A tryptophan with a second tryptophan right beside it marked this site on an NAD(P)H-dependent oxidoreductase from Bacillota. Both sat in a loop, with other loops and parts of several helices making up most of the remaining surface.

The target sequence: MNYLVVSSHPYEGSFNAAVAKTVVETVSKNGHSVECIDLVKDGFNPLMTGQDLLQWRKGQIDDPLVLKYKAAIDKADIVVFPIPLWWASMPAALKGFCDKVFQLGWAYSYGPNGTMIGLLKNKKAVVITTMQTPNDYYNNQLQNPITGSFIKDTLQTCGFEVLKHFQIDQIATGGRAHAEEKLNEIRDYCFHFK

The starting design, an 85-residue minibinder: SNVYGQTREQLLEKMLNLIEAIEEDLEALGDDGDEDVREQLEFLRDRTKELYEDFKADEDADTDEAAKTLFGLAGALEMTMAAAN

This is the structural model for those sequences.
Amino acid sequence: MNYLVVSSHPYEGSFNAAVAKTVVETVSKNGHSVECIDLVKDGFNPLMTGQDLLQWRKGQIDDPLVLKYKAAIDKADIVVFPIPLWWASMPAALKGFCDKVFQLGWAYSYGPNGTMIGLLKNKKAVVITTMQTPNDYYNNQLQNPITGSFIKDTLQTCGFEVLKHFQIDQIATGGRAHAEEKLNEIRDYCFHFK
Amino acid sequence: SNVYGQTREQLLEKMLNLIEAIEEDLEALGDDGDEDVREQLEFLRDRTKELYEDFKADEDADTDEAAKTLFGLAGALEMTMAAAN
């Protein structure tokens, strides 16, 4: 299996970075191929310009990083998104990745009746969100915005099969044992990939 | 109401966990760390200690309001450590 990990946290010492590292190490030890994209380290520009919009409608954004990311997705069987939730949502770098990489004619198209058709139907995704906020608050008071926006309206609309969403809360207030338990859950999941 | 789904006993434990997490970050920052980051970490620790003592002392304290403050402090810790890069 070919894995792609798309990272967007700027701090290597973060729990989100530890999640990304755990995935890479586990899938590599199981004999899988893994490629890593670090949006922050790449200096990826998240801003969609007027020129980008013209090129995007033609499937022709020629930013070398966008081309690199599309090629990485084409090679991958499973794409893993470790996402820190800031202001209940994804970092700007990942939002820009969605805006600029998932182009019309490559990630999705329109059918004869004007409905959107996902073109990435052979791709699978695992989403791993991390936050300080408790899950009960995020789900019940904020209505789980990352699931609606990123998983449903972005990944699934483009055709991804989302295999799993790990929703990891209370990183600091949960204590060390909680953090270690969550890393072990991710390790076990990645170890038993079929 | 119990908007955060936390008991009083859970909140007291989580306040102590956050104090410990901040103290671990202060230790990892070390003597050569960024002074502005150190000052912010000390502020967050002191605020969390104050929250713990006030909440512990008042059996009738609003658990939702204490939880809101606690998880706000945890969010500030994450942003403070991102600046330590």
């Amino acid at each position: 299996m070919n894995y792609l990990v798309v990272s967007s946290h700027p701090y290597e010492g973060s729990f989100n970075a530890a999640v990304a590292k755990t995935v890479v190490e586990t899938v590599s030890k199981n004999g899988h191929s893994v490629e890593c994209i670090d949006l922050v380290k790449d200096g990826f520009n998240p801003l969609m310009t007027g020129q980008d919009l013209l090129q995007w409608r033609k499937g022709q954004i020629d930013d070398p990083l966008v081309l690199k990311y599309k090629a990485a997705i084409d090679k991958a069987d499973i794409v893993v998104f470790p996402i820190p939730l800031w202001w209940a949502s994804m970092p700007a770098a990942l939002k820009g990745f969605c805006d600029k990489v998932f182009q019309l004619g490559w990630a999705y198209s329109y059918g004869p009746n004007g409905t959107m058709i996902g073109l990435l139907k052979n791709k699978k995704a695992v989403v791993i969100t991390t936050m300080q906020t408790p899950n009960d608050y995020y789900n019940n008071q904020l209505q789980n915005p990352i699931t609606g926006s990123f998983i449903k309206d972005t990944l699934q609309t483009c055709g991804f099969e989302v295999l799993k969403h790990f929703q990891i809360d209370q990183i600091a207030t949960g204590g060390r044992a909680h953090a270690e338990e969550k890393l072990n859950e991710i390790r076990d999941y990645c170890f038993h990939f079929k | 109401s119990n908007v955060y789904g936390q008991t009083r006993e859970q909140l007291l434990e989580k306040m102590l966990n956050l104090i410990e997490a901040i103290e671990e970050d202060l230790e990892a920052l070390g003597d050569d760390g960024d002074e502005d980051v150190r000052e912010q970490l000390e502020f967050l620790r002191d605020r969390t200690k104050e929250l713990y003592e006030d909440f512990k002392a008042d059996e009738d304290a609003d658990t939702d309001e204490a939880a809101k403050t606690l998880f706000g402090l945890a969010g500030a810790l994450e942003m403070t450590m991102a600046a330590a890069n």

All structures and outcomes here came from predictions of the interface and its quality, with no experiment behind them. Each variant was made from the best binder so far, the incumbent, and compared with it.

The first variant put leucine in place of Val3 and phenylalanine in place of Gly75. Val3, in the binder's opening loop, lay against target Tyr137 and Gln141, while Gly75 in helix 3 only grazed target Gln132. The pair was predicted to be helpful and became the incumbent. Leu3 kept the same partners, and Phe75 reached target Trp86. An aromatic ring filling empty space was a plausible reason, though neither mutation was tested alone.

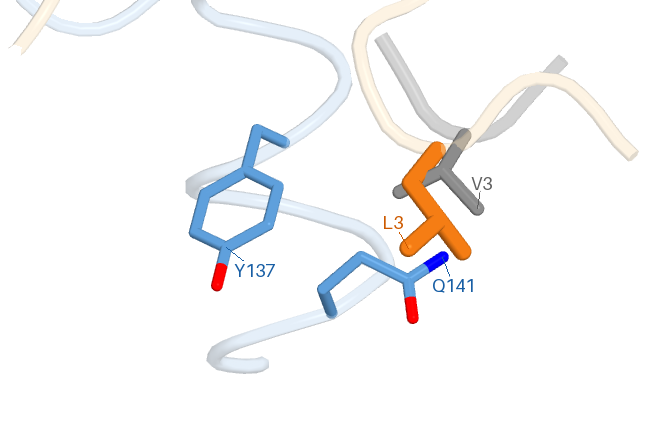
Leucine in place of Val3 near target Tyr137 and Gln141, with the old side chain gray, the new one orange and target residues blue. In every panel, a dashed line is a polar contact in that particular model; the description keeps to bonds found in a majority of the models.

Next came glycine in place of Ala83, a residue in the binder's C-terminal tail with no lasting target contact. This was predicted to be helpful and was carried forward. Gly83 had no stable partner either, so contacts did not explain the gain. Glycine may have let the tail adopt backbone angles that other residues disfavor.

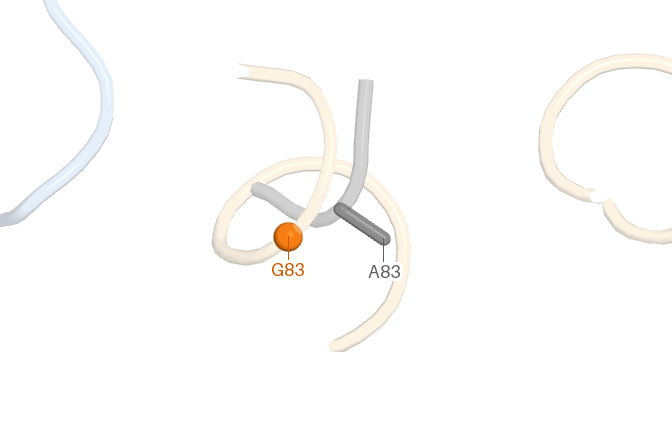
Glycine in place of Ala83, with no target residue near enough to draw.

Tryptophan in place of Asn85 changed the binder's last residue, which had hydrogen-bonded to the backbone of target Pro10 and leaned on Tyr11. The mutation was predicted to be very helpful, giving a new incumbent. Trp85 settled against target Ser14, Phe15, Arg176, Ala179 and Leu183, and its backbone bonded to that of target Gly13. Binder Gly83 gained a backbone hydrogen bond to target Tyr11, while binder Glu78 lost its bond to target His9. The broad indole probably anchored the tail in a partly hydrophobic pocket.

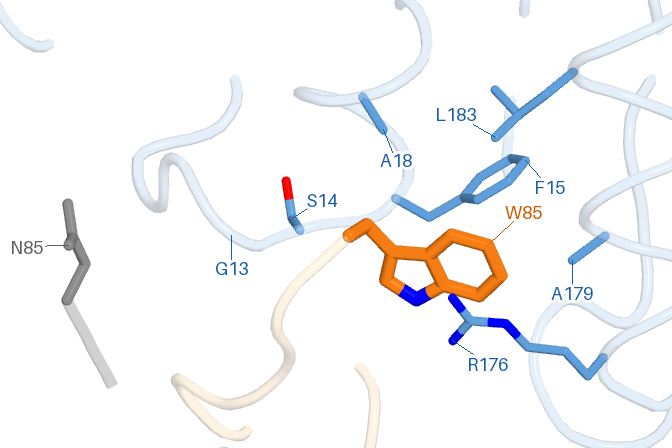
Tryptophan in place of Asn85 among target Gly13, Ser14, Phe15, Ala18, Arg176, Ala179 and Leu183, with the old binder overlaid on the new pose.

Leucine in place of Gly83 was then paired with lysine in place of Trp85, changing both the residue bonded to target Tyr11 and the one in the pocket. Together they were predicted to be very harmful. Leu83 found no lasting partner, Lys85 lay against target Tyr11 instead of the pocket, and binder Glu78 lost its packing with target Trp86 and Gln132. An emptied pocket and a less flexible tail could both have contributed.

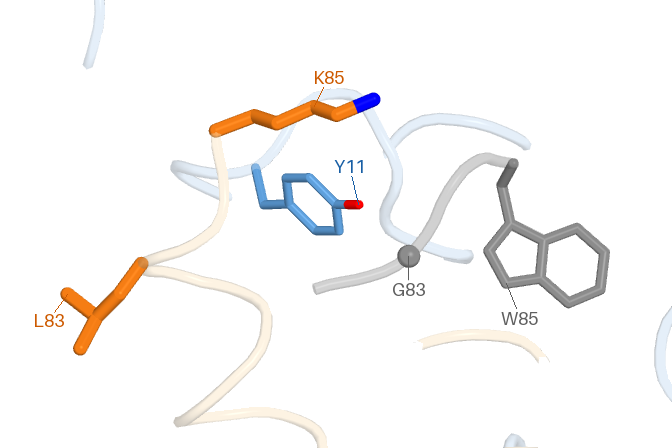
Lysine in place of Trp85 and leucine in place of Gly83 near target Tyr11, with the old binder overlaid on the new pose.

Another tail variant had glutamate in place of Ala82, which only brushed target Tyr11. It was predicted to be harmful. Glu82 made no closer contact, and although some packing was gained elsewhere, the salt bridge from binder Glu24 to target Arg176 disappeared, as did the contact of binder Ala21 with target Ala172. Accommodating a larger, charged side chain may have shifted the binder.

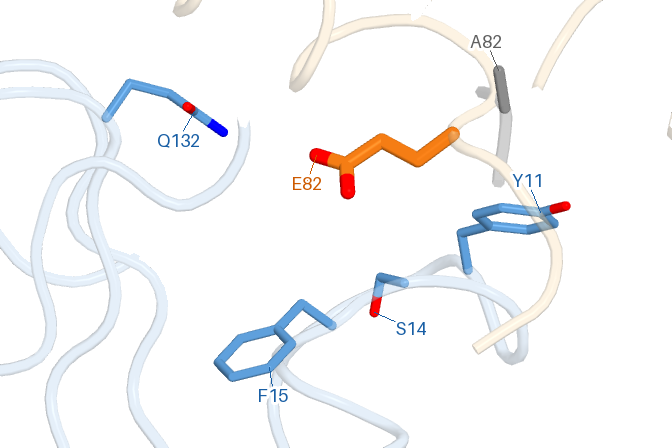
Glutamate in place of Ala82, with target Tyr11, Ser14, Phe15 and Gln132.

Proline in place of Met81, a tail residue resting on target Tyr11, was predicted to be harmful. Pro81 still touched that tyrosine, but binder Trp85 lost its backbone bond with target Gly13 amid other rearrangements. Proline's constrained ring may have redirected the tail, while offering less hydrophobic reach than methionine.

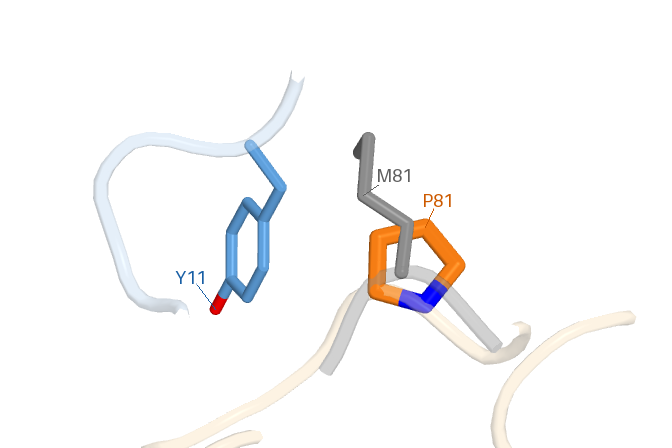
Proline in place of Met81 beside target Tyr11.

The next variant combined tryptophan in place of Gln6 with histidine in place of Phe71. Gln6, in the opening loop, skimmed target Pro134 and Gln170, whereas Phe71 in helix 3 sat against both and against Thr173. The prediction was that this was very harmful. Trp6 met target Pro134, His71 touched only target Thr133, and binder Glu78 lost its hydrogen bond to target Gln132. A smaller, more polar ring may have filled the space at 71 poorly, but its effect could not be separated from the tryptophan's.

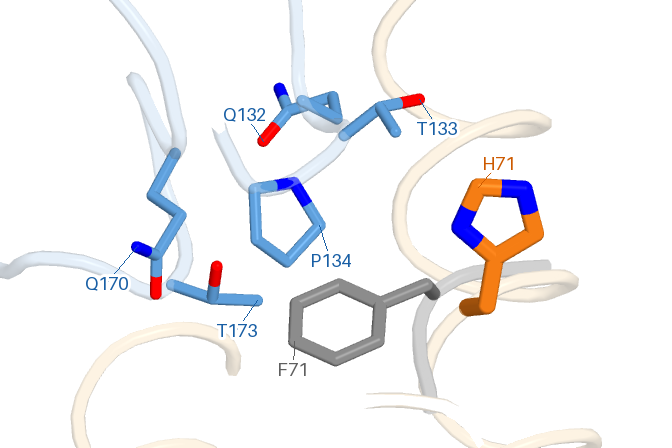
Histidine in place of Phe71, with target Gln132, Thr133, Pro134, Gln170 and Thr173.

Glutamine in place of Glu78 altered a helix 3 residue that both touched and hydrogen-bonded to target Trp86 and Gln132. The swap was predicted to be very harmful. Gln78 stayed against Gln132 but traded those bonds for one to the backbone of target Leu85, and the binder's Trp85 lost part of its pocket contact. A carboxylate accepts hydrogen bonds at both oxygens, so turning one into an amide donor probably spoiled the match.

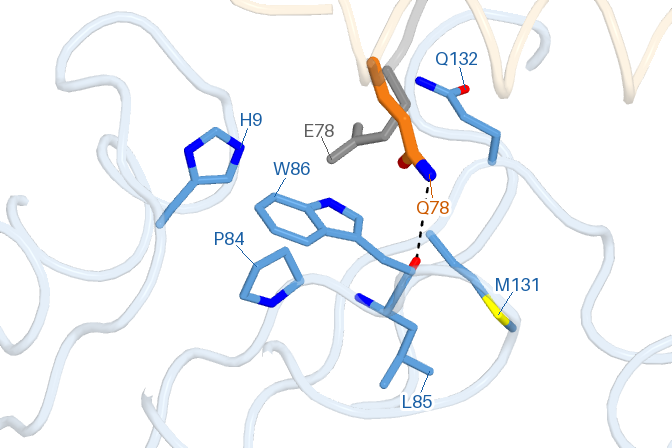
Glutamine in place of Glu78, with target His9, Pro84, Leu85, Trp86, Met131 and Gln132.

In helix 1, aspartate went in place of Asn17, which hydrogen-bonded to the backbone of target Thr173 and nestled against Thr173 and Gly175. This was predicted to be highly harmful. Asp17 kept the packing but lost the bond. The likely reading was that asparagine donated to a backbone carbonyl, which a charged aspartate could not do.

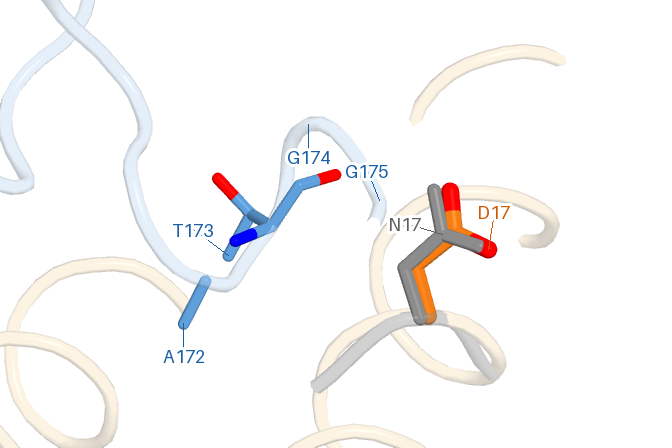
Aspartate in place of Asn17 beside target Ala172, Thr173, Gly174 and Gly175.

Aspartate in place of Leu18 came together with leucine in place of Phe71. Leu18 in helix 1 lightly touched target Ala172 and Thr173, and Phe71 covered target Pro134, Gln170 and Thr173. The combination was predicted to be very harmful. The binder could not be placed reliably, leaving no new contacts to interpret. A charge at a hydrophobic helix position, the loss of the ring, or both might have been responsible.

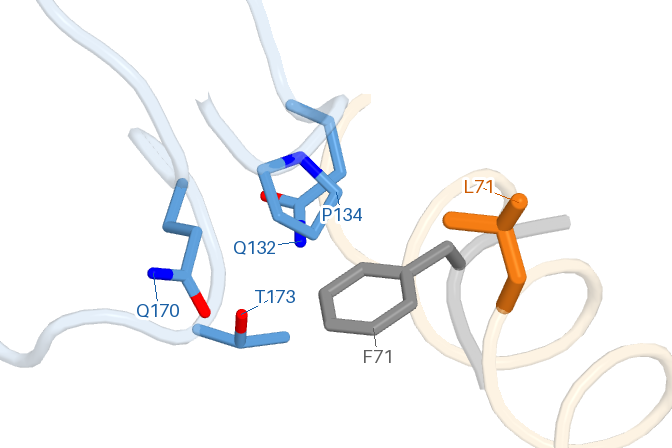
Leucine in place of Phe71, with target Gln132, Pro134, Gln170 and Thr173.

Phenylalanine in place of Tyr4 removed a hydroxyl from an opening-loop residue lying against target Pro134 and Tyr137. It was predicted to be harmless but no improvement, so the incumbent stayed. Phe4 held the same contacts, suggesting that the ring supplied the packing.

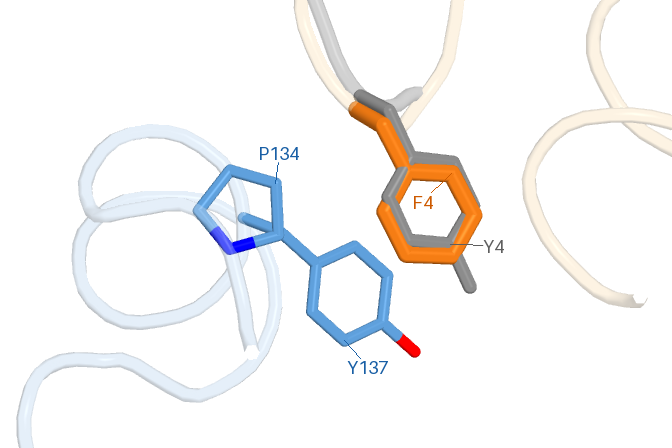
Phenylalanine in place of Tyr4 beside target Pro134 and Tyr137.

Back in the tail, glutamate went in place of Met81, the neighbor of target Tyr11. The effect was predicted to be very harmful. Glu81 remained against the tyrosine, but despite some new packing elsewhere, binder Glu78 no longer fitted closely against target Trp86 and Gln132, and binder Ala21 left target Ala172. Taken with the proline result, this suggested a preference for a flexible, nonpolar side chain at 81.

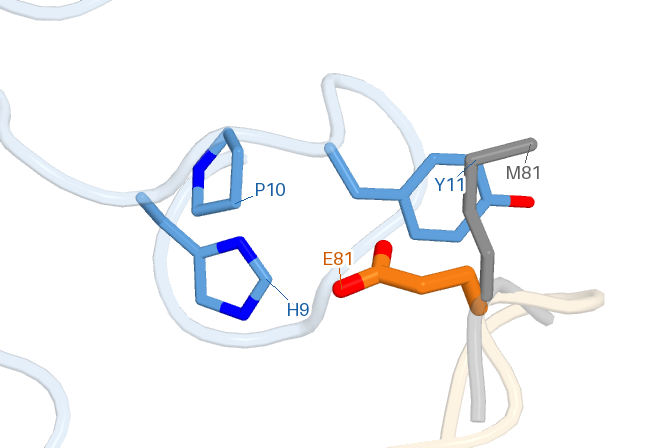
Glutamate in place of Met81, with target His9, Pro10 and Tyr11.

Lysine in place of Leu3 changed a loop residue that, in the incumbent, only grazed target Tyr137 and Gln141. Predicted to be harmless and about level with the incumbent, it was not kept. Lys3 lay more fully against both residues, and binder Trp85 added target Glu180. Lysine's long carbon chain could probably stand in for leucine while its charge stayed in solvent.

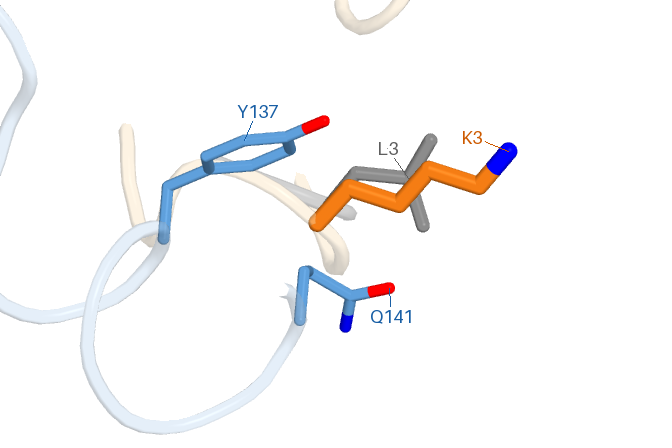
Lysine in place of Leu3 near target Tyr137 and Gln141.

Phenylalanine was then put in place of Glu24, the helix 1 residue that formed a salt bridge with target Arg176. This was predicted to be essentially neutral, and the incumbent stood. Phe24 had no persistent target contact. The bridge may have been worth little, as is common for ion pairs that compete with water.

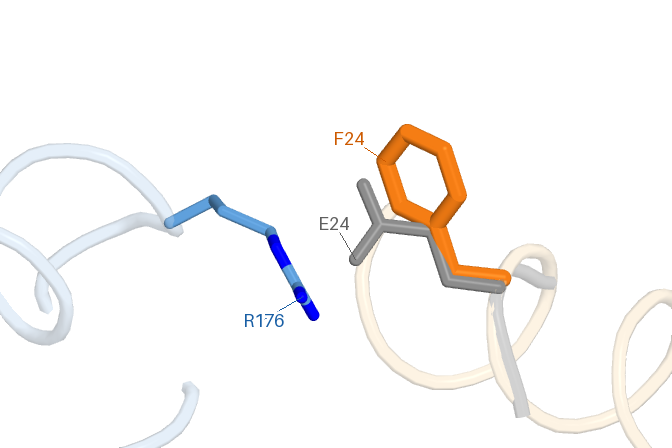
Phenylalanine in place of Glu24 near target Arg176.

Asparagine in place of Gly83, whose backbone bonded to target Tyr11, was predicted to be harmful. Asn83 preserved that bond, but binder Glu24 lost its salt bridge, and target Trp86 gained packing from binder Phe75 while losing it from Glu78. As with alanine, a side chain here may have hindered the tail's preferred shape.

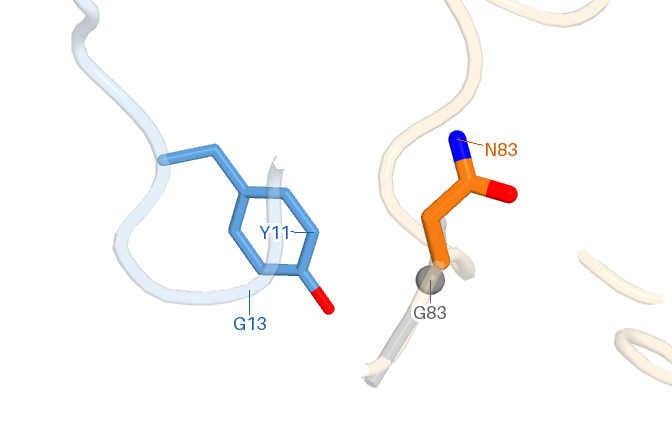
Asparagine in place of Gly83, with target Tyr11 and Gly13.

Alanine in place of Glu78 and tyrosine in place of Gly83 were tried together. The glutamate had bonded to target Trp86 and Gln132, and the glycine to target Tyr11. This variant was predicted to be severely harmful. No trustworthy binding pose emerged. Losing the carboxylate and crowding the tail were both plausible causes, given the single mutations at those positions.

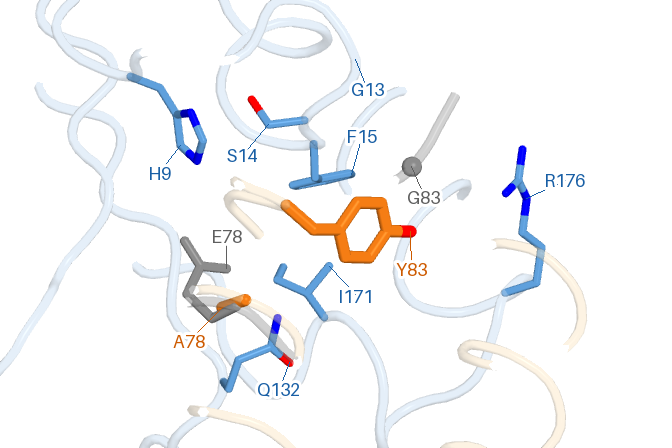
Tyrosine in place of Gly83 and alanine in place of Glu78, overlaid on the earlier design's pose, with target His9, Gly13, Ser14, Phe15, Gln132, Ile171 and Arg176.

Leucine in place of Met79 was combined with asparagine in place of Trp85. Met79 in helix 3 touched target Trp86, while binder Trp85 filled the pocket by target Phe15. The two were predicted to be very harmful. Leu79 had no stable partner, Asn85 returned to target Pro10 and Tyr11, and binder Gly83 lost its hydrogen bond. This mirrored the earlier gain from tryptophan, although the change at 79 may have added to the cost.

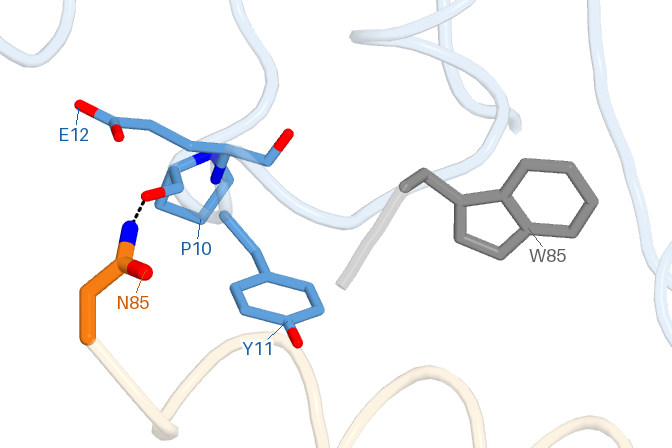
Asparagine in place of Trp85 near target Pro10, Tyr11 and Glu12, with the old binder overlaid on the new pose.

The best design overall was the third variant, carrying leucine in place of Val3, phenylalanine in place of Gly75, glycine in place of Ala83 and tryptophan in place of Asn85. Its interface was modelled with confidence and predicted to be far better than the starting one.

Its sequence: SNLYGQTREQLLEKMLNLIEAIEEDLEALGDDGDEDVREQLEFLRDRTKELYEDFKADEDADTDEAAKTLFGLAFALEMTMAGAW

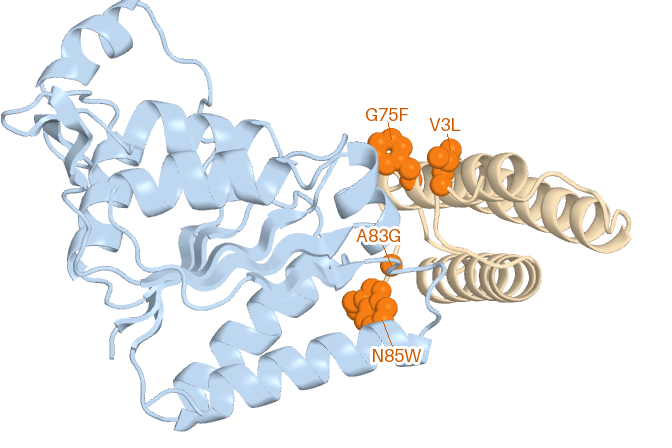
The whole final complex, with the target pale blue, the binder pale orange and side chains that differ from the start as orange spheres.

For this target, the predictions favored a tryptophan at binder position 85, seated among target Phe15, Arg176, Ala179 and Leu183. The tail leading to it fared best with methionine at 81, a small alanine at 82 and glycine at 83. They also favored precise polar partners: binder Glu78 for target Trp86 and Gln132, and binder Asn17 for the backbone of target Thr173.

Binder Phe71 over target Pro134 appeared important too, though it was only changed alongside other mutations. Binder Phe75 and Met79 ended up against target Trp87 and Trp86 respectively, and binder Lys14 bonded to target Gln170, but their separate contributions were untested. Binder positions 3, 4 and 24 tolerated the substitutions tried. What the predictions argued against was swapping acid and amide at 17 or 78, putting negative charge at 81 or 82, stiffening or crowding the tail, and giving up its terminal tryptophan.